# Side-chain substitutions in a minibinder against S-adenosylmethionine decarboxylase

The target was the S-adenosylmethionine decarboxylase proenzyme from a marine sediment metagenome.

Target sequence: MAILIIGGKARRNKEVLHDHDVLREWMPELCRLIGMKPVGDVHIQPYGHWEGGAPSAVQFVEESAILIHTYPERDYIEFVLHSCKAIPGEGPEGGPVTDAIVAQLALDVRERHYLGSFNWRTLSQ

Starting binder sequence: MNKEKQANKYVQEYLKLYHELSRAIFQAKLSTDDGSKKYYQKKIEKILKKMHEVIIKYKRAVSS

Here is the predicted structure of the unmutated complex.
Amino acid sequence: MAILIIGGKARRNKEVLHDHDVLREWMPELCRLIGMKPVGDVHIQPYGHWEGGAPSAVQFVEESAILIHTYPERDYIEFVLHSCKAIPGEGPEGGPVTDAIVAQLALDVRERHYLGSFNWRTLSQ
Amino acid sequence: MNKEKQANKYVQEYLKLYHELSRAIFQAKLSTDDGSKKYYQKKIEKILKKMHEVIIKYKRAVSS
Repeated sequence: MAILIIGGKARRNKEVLHDHDVLREWMPELCRLIGMKPVGDVHIQPYGHWEGGAPSAVQFVEESAILIHTYPERDYIEFVLHSCKAIPGEGPEGGPVTDAIVAQLALDVRERHYLGSFNWRTLSQ
Repeated sequence: MNKEKQANKYVQEYLKLYHELSRAIFQAKLSTDDGSKKYYQKKIEKILKKMHEVIIKYKRAVSS
């Protein structure tokens, strides 16, 4: 089991941060780019409502889930890939999923966490 | 009940568990003693297992 968490400021394609229809259309393309097959529909709802109802999106994929949470007022996106298996090519230093997200949004990465299955040293270090 | 309602139930459960996970990760990073780190690491593992179970339940709900 692995989890990848990426947070950063988007410099391009910023409509995905606040336009639910654009985000809904982007999710299948994102799944294709990272090699994940969607299962069921993308689910989008307002999150928090305390600062303007930023969208939260969940797309389940085979044995995994993608979660996106945004702060459009800050041009900020949180991308989460929770996988029941190792994420191919992805590791503590980066990988193809990270590269795809960065390329799609010209992302200024502010935080990145990669937690491998049963390898808690990364979390504690 | 209908498939859409059941699927949305699992989406809400997944989001709730993610918020719990996010807080546990934050607390693990703040912990300075081995006891607290071990506690939160075990909590994170539990939450991830529950989140995995929700993925399976969602997949069944939309596939049937």

None of these binders was made or assayed, so every structure and binding effect is a prediction.

## 1. V11A+E45D

Mutant V11A+E45D registered a rise in predicted affinity over the starting binder and became the reference, the design on which further mutants were built and judged.

In the binder's first helix, Val11 had touched target His43 and Val58. The smaller Ala11 kept only His43, while binder Tyr14 picked up Val58. In the second helix, Glu45 had rested against target Trp120, whereas Asp45 found no lasting partner. Both substitutions shed contacts, so the gain had no obvious explanation.

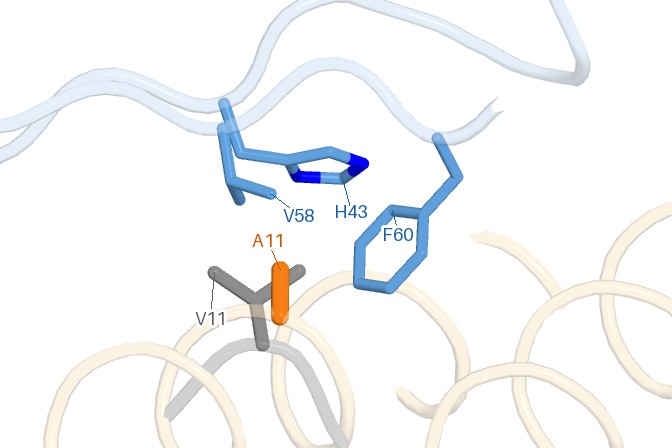
V11A beside target His43, Val58 and Phe60, with the old side chain in gray, the new one in orange and target residues in blue. Dashes in these pictures mark polar contacts in a single prediction; the text follows the consensus of the predictions, so the two can differ.

## 2. Y14E

For Y14E, predicted binding was steady, and the reference was kept.

Binder Tyr14 had lain against target Val58, Phe60, Ala65 and Leu67 and hydrogen-bonded to His82. Glu14 retained only Phe60. Placing a charge on such a nonpolar patch is usually costly. Binder Met51 gained a contact with target Leu67 and may have compensated, but the contacts did not fully explain the tolerance.

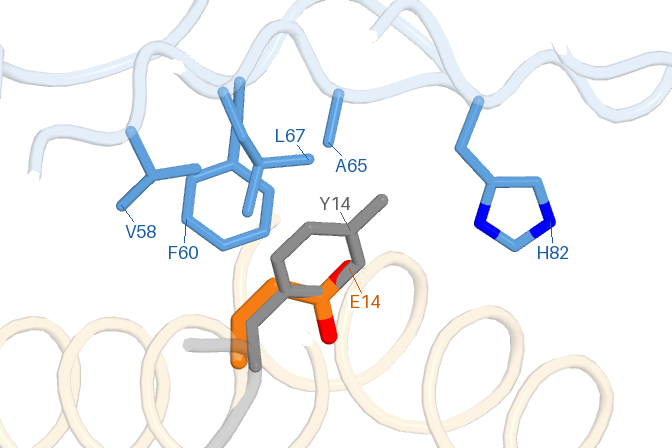
Y14E with target Val58, Phe60, Ala65, Leu67 and His82.

## 3. K59L

The K59L mutant's modelled affinity increased, making it the new reference.

Lys59, in the binder's second helix, had formed a salt bridge with target Glu62. Leu59 still leaned on that glutamate and also reached target Val39. Exposed salt bridges often contribute little because water competes for both charges, so covering a nonpolar side chain was probably the better bargain.

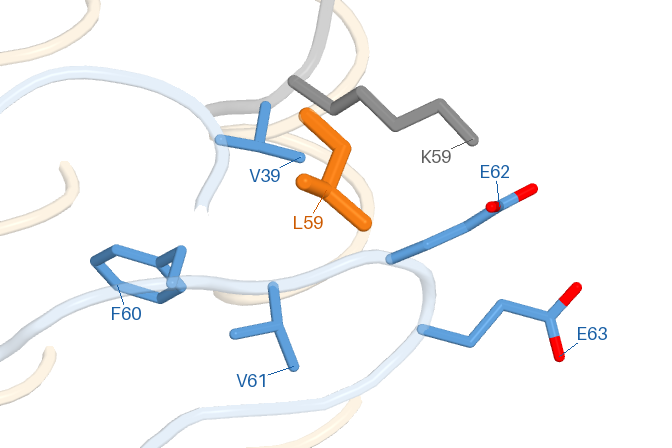
K59L near target Val39, Phe60 and Glu62.

## 4. L48A

When L48A was introduced, computed binding held steady, and the reference stayed as it was.

Leu48, in the binder's second helix, had only grazed target Met1, Ile3 and His82, and Ala48 touched target Trp120 instead. The larger side chain had apparently been contributing little.

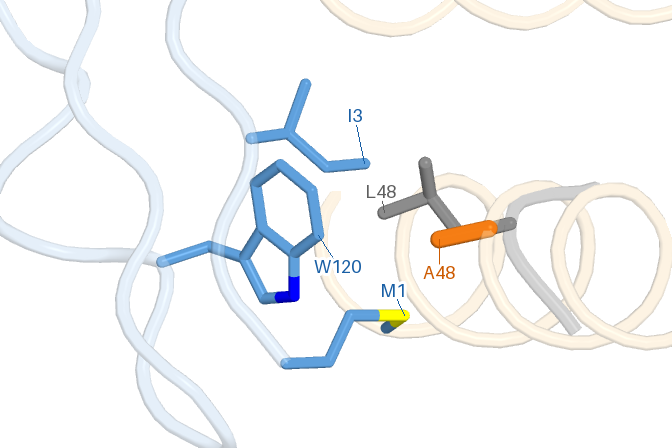
L48A with target Met1, Ile3 and Trp120.

## 5. L21F+Y58Q

Mutant L21F+Y58Q registered a steep drop in predicted affinity and was discarded.

Tyr58, in the binder's second helix, had contacted target His43 and Phe60, with hydrogen bonds to His43 and the Asp41 backbone. Gln58 kept only the Phe60 contact. In the first helix, position 21 merely went from brushing target Ile3 to brushing Ile5. Other contacts shifted too, with binder Leu59 leaving target Val39. Losing the tyrosine seemed the likelier cause, although this mutant could not separate the substitutions.

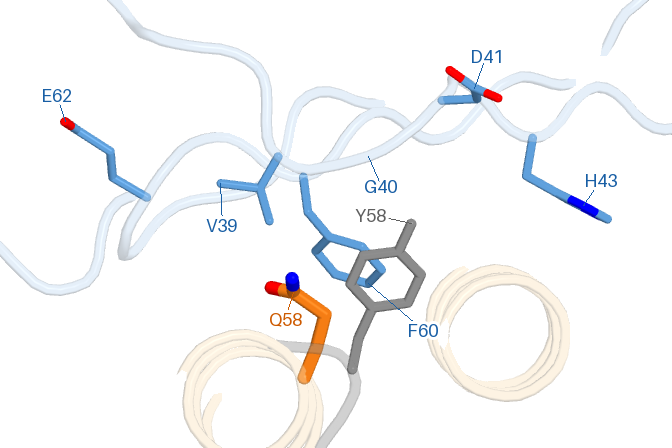
Y58Q near target Asp41, His43 and Phe60.

## 6. L15I+L48A+H52Q+S63H

For L15I+L48A+H52Q+S63H, predicted binding was higher, and all four substitutions entered the reference.

In the binder's first helix, Ile15 kept the leucine's contacts with target Ser56 and Val58 but gave up Ala57 and Leu67. In the second, Ala48 touched target Met1, and Gln52 lay against target Met1 and Cys84 as the histidine had. Binder His63 hydrogen-bonded to target Glu62, where serine had lacked a stable partner.

Binder His19 also gained a hydrogen bond to target Ser56 and a contact with His69. The added polar interactions may have helped, but no single substitution could be credited.

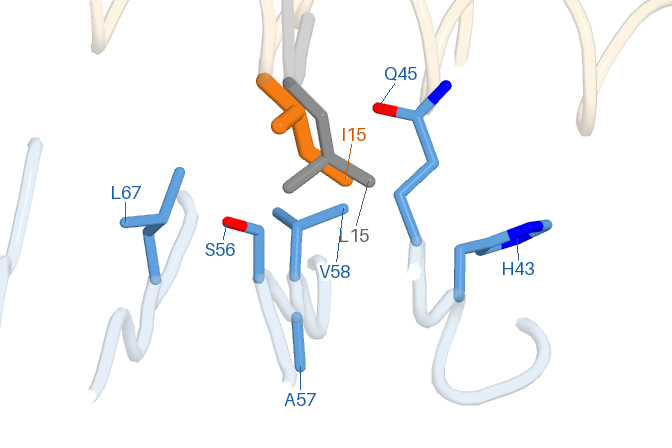
L15I among target Ser56, Ala57, Val58 and Leu67.

## 7. A11K+H19L+A48E+V62A

The A11K+H19L+A48E+V62A mutant's predicted affinity decreased sharply, and it was set aside.

In the reference, binder Ala11, Ala48 and Val62 had touched target His43, Met1 and Val39, respectively, while binder His19 had engaged target Ser56 and His69. The mutant could not be placed reliably on the target, so its contacts were unknown. Long charged side chains may have fitted poorly where alanines had been, though losing the histidine's hydrogen bond or the valine's bulk could also have mattered.

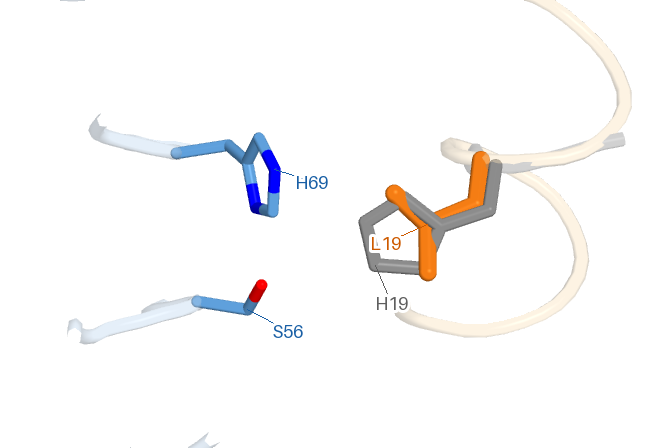
H19L near target Ser56 and His69, with the mutant overlaid on the reference's pose.

## 8. Y58F

When Y58F was introduced, modelled binding declined steeply, so the reference kept its tyrosine.

This substitution removed only a hydroxyl group. Binder Phe58 still met target Phe60 and reached Val39, but it neither touched nor hydrogen-bonded to target His43. Elsewhere, binder Tyr14, His19 and Gln41 lost interactions with target Phe60, Ser56 and Trp120, respectively. The hydroxyl therefore appeared to anchor the binder, perhaps helping to position the wider interface. That reading also fitted the earlier Y58Q mutant.

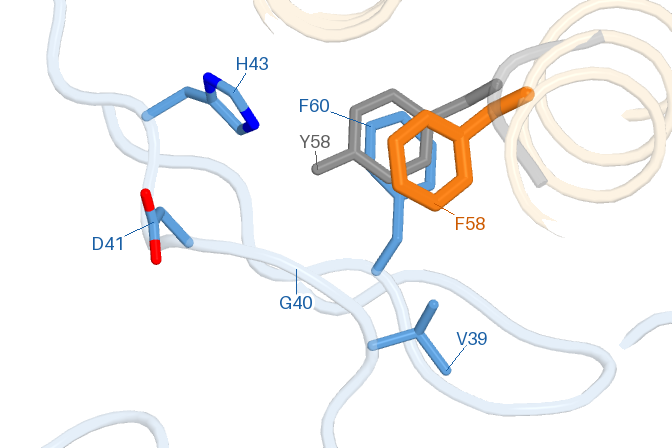
Y58F beside target Val39, His43 and Phe60.

## 9. Y14F+K29W

Mutant Y14F+K29W came out level in predicted affinity and was not carried forward.

Binder Phe14 covered the same target residues as tyrosine, without the hydrogen bond to target His82. Unlike the hydroxyl at position 58, this one seemed dispensable. In the first helix, K29W exchanged a salt bridge to target Glu111 for contact with Trp120. The backbone of binder Ala48 gained a hydrogen bond to target His82, possibly offsetting the lost one.

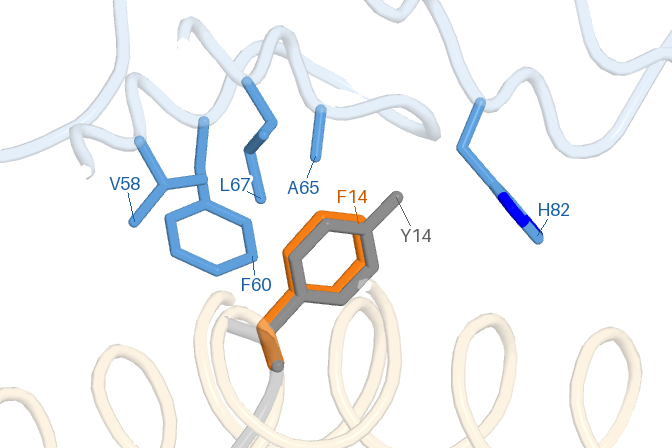
Y14F against target Val58, Phe60, Ala65, Leu67 and His82.

## 10. Y14F+S22K+A28Q+K29S

For Y14F+S22K+A28Q+K29S, computed binding was about the same, leaving the reference in place.

All four substitutions lay in the binder's first helix, and Phe14 again preserved the ring's contacts. Ser22 had scarcely reached target Glu78, whereas Lys22 formed salt bridges with target Glu78 and Glu111 and touched Ile5. Binder Gln28 and Ser29 had no lasting partners, giving up a faint contact with target Trp120 and the earlier bridge to Glu111. Gains and losses may have cancelled.

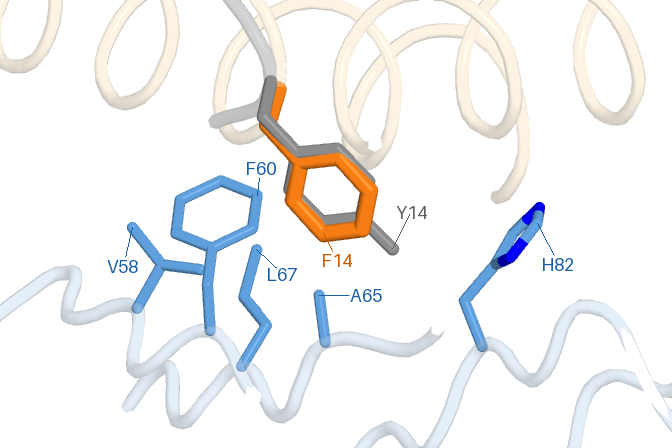
Y14F with target residues including Phe60, Leu67 and His82.

## 11. I15Q

The I15Q mutant's predicted affinity decreased, and isoleucine was retained.

Binder Ile15 had rested on target Ser56 and Val58. Gln15 touched target Gln45 and Val58 and hydrogen-bonded to the backbones of His43 and Ser56, while binder His19 lost its own bond to that serine. An amide must shed water to enter an interface, and the new bonds probably failed to repay that cost. Binder Glu4 also came near target Asp41, a possible source of repulsion.

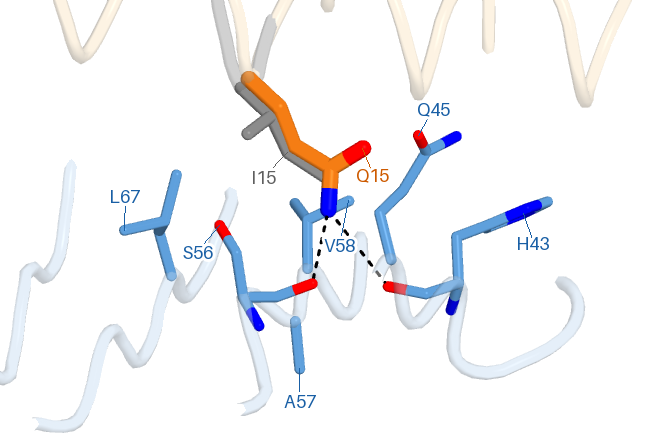
I15Q among target His43, Gln45, Ser56 and Val58.

## 12. I15N+Q52W

When I15N+Q52W was introduced, expected binding fell far below that of the reference, and both substitutions were dropped.

Binder Asn15 replaced isoleucine's nonpolar contacts with a hydrogen bond to target Ser56. Binder Trp52 kept target Met1 and Cys84 and added Glu63. Meanwhile, binder Tyr14, His19 and Leu59 lost interactions with target His82, Ser56 and Glu62, respectively. Polarity at position 15 was again a plausible cause, but the bulky tryptophan could have contributed.

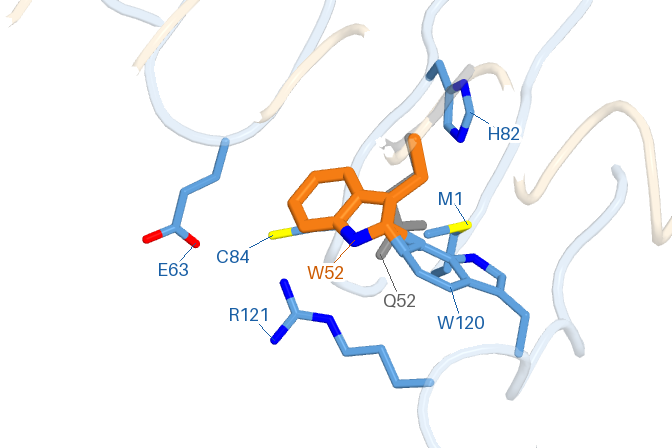
Q52W near target Met1, Glu63 and Cys84.

## 13. Y14F+H19F

Mutant Y14F+H19F registered no clear change in predicted affinity, and the reference stood.

Binder Phe14 once more kept the ring's contacts without its hydrogen bond. Binder Phe19 gave up the histidine's bond to target Ser56, stayed against His69 and added Tyr47. Contact between aromatic rings may have made up for the missing polar interaction.

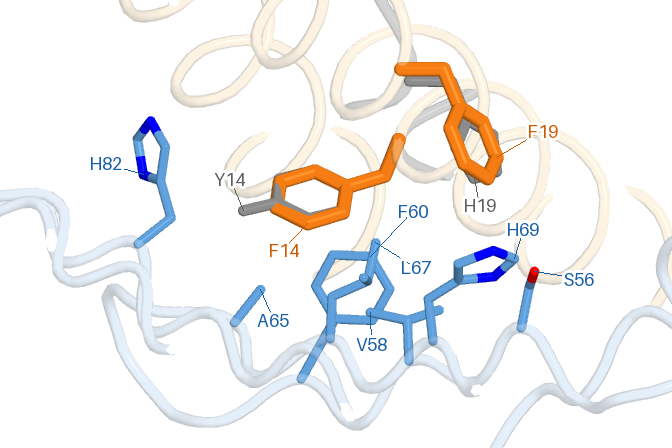
Y14F+H19F with target Ser56, Phe60, His69 and His82.

## 14. N2S

For N2S, modelled binding was steady, and the substitution was not adopted.

Position 2 sat in a loop at the binder's amino terminus. Neither asparagine nor serine made lasting contact with the target, which was consistent with the neutral result.

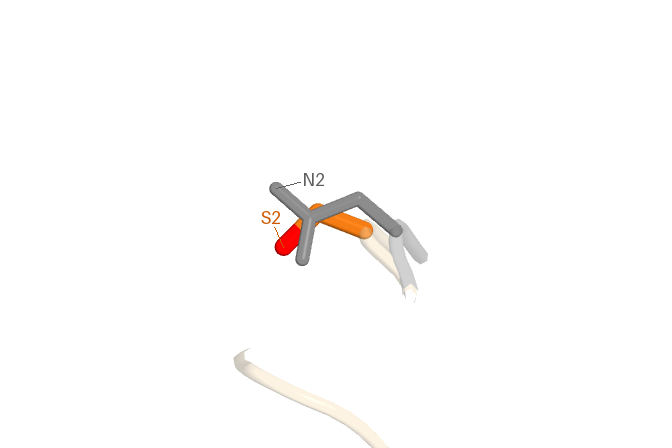
N2S, with no target residue near enough to be drawn.

## 15. Y14T+L21Y

The Y14T+L21Y mutant's computed affinity decreased greatly, and it was rejected.

Binder Tyr14 had covered the patch around target Phe60, while binder Leu21 had lightly brushed target Ile3 and Ile5. No trustworthy bound arrangement emerged for the mutant. Because Y14E had been tolerated in an earlier reference, ring loss alone was an uncertain explanation. Threonine's poor fit to helices, or added bulk at position 21, might have been responsible.

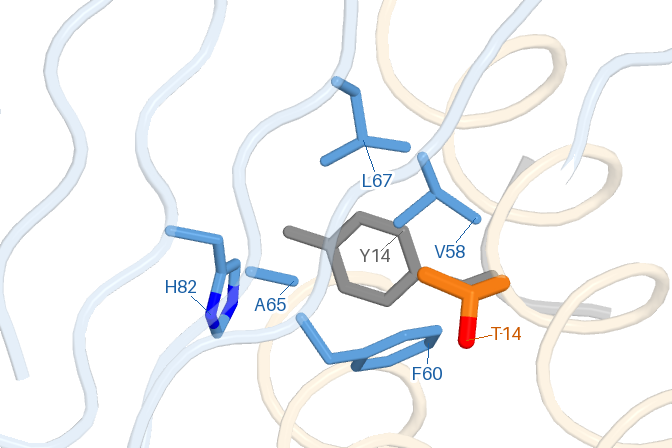
Y14T with target Val58, Phe60, Ala65, Leu67 and His82.

## 16. Q12L

When Q12L was introduced, predicted binding held steady, and the reference was unchanged.

Gln12, in the binder's first helix, had only skimmed target Gln45. Leu12 made fuller contact there, while binder Gln41 lost target Trp120. Laying a nonpolar side chain against a polar partner presumably offered little reward.

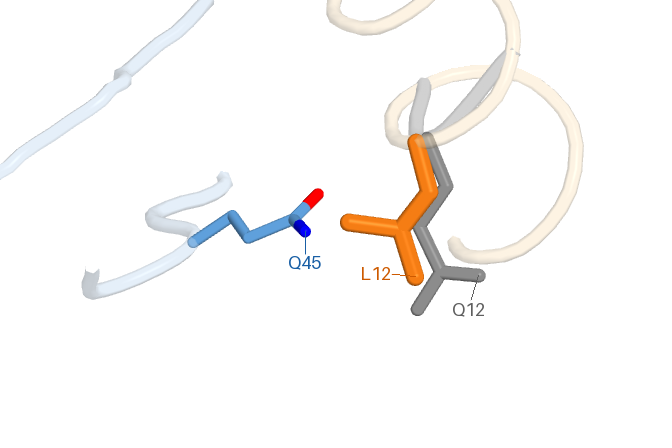
Q12L beside target Gln45.

## 17. A7L+K49F

Mutant A7L+K49F showed a rise in predicted affinity and became the reference.

In the binder's first helix, Leu7 hardly touched target His43, just like the alanine before it. In the second, Lys49 had only grazed target Met1, but Phe49 nestled among target Met1, Phe118, Trp120 and Leu123. Binder Lys42 and Ile55 gained contacts with target Thr122 and Cys84, respectively, although other interactions lapsed, including binder Lys29's salt bridge. Seating an aromatic ring in a hydrophobic cluster was the likeliest source of the gain, but K49F was never tried alone.

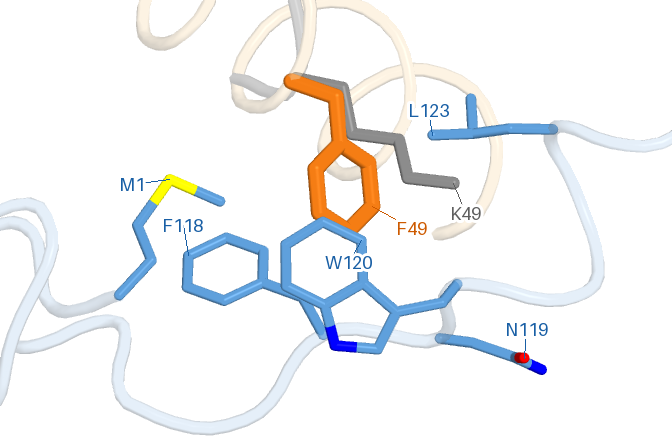
K49F among target Met1, Phe118, Trp120 and Leu123.

## What the predictions favored

The best design overall carried A7L+V11A+L15I+E45D+L48A+K49F+H52Q+K59L+S63H. Its predicted binding was far better than the starting binder's, and its interface was modelled with confidence.

Final binder sequence: MNKEKQLNKYAQEYIKLYHELSRAIFQAKLSTDDGSKKYYQKKIDKIAFKMQEVIIKYLRAVHS

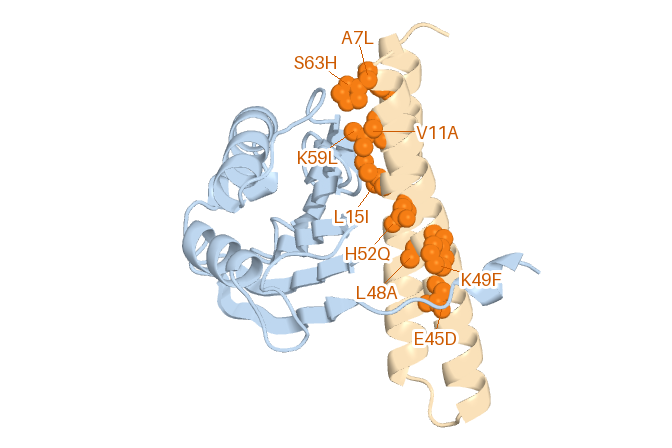
The final complex, with the target in pale blue, the binder in pale orange and side chains that differ from the start as orange spheres.

The predictions most clearly favored tyrosine at binder position 58, with its ring on target Phe60 and its hydroxyl bonded to His43, and an aliphatic side chain at position 15, against target Val58. Binder Tyr14, Tyr18 and Ile55 covered the neighboring surface around target Phe60, Ala65, Leu67 and Val80, although positions 18 and 55 were never varied. Position 14 tolerated phenylalanine and even glutamate, and position 19 accepted histidine or phenylalanine beside target His69.

Around this core, the predictions favored hydrophobic side chains that reached hydrophobic partners: leucine at 59 for target Val39 and, probably, phenylalanine at 49 for the cluster around target Phe118 and Trp120. Binder Ala11, Asp45, Ala48, Gln52 and His63 also lined the final interface, but they arrived in combinations that left their individual benefit unproven.

The changes to avoid were removing the hydroxyl at 58 and placing a polar amide at 15, even one that formed new hydrogen bonds. Aromatic residues at 21, threonine at 14, tryptophan at 52 and charges at 11 and 48 also warranted caution, though each appeared only alongside other substitutions in mutants predicted to bind far worse.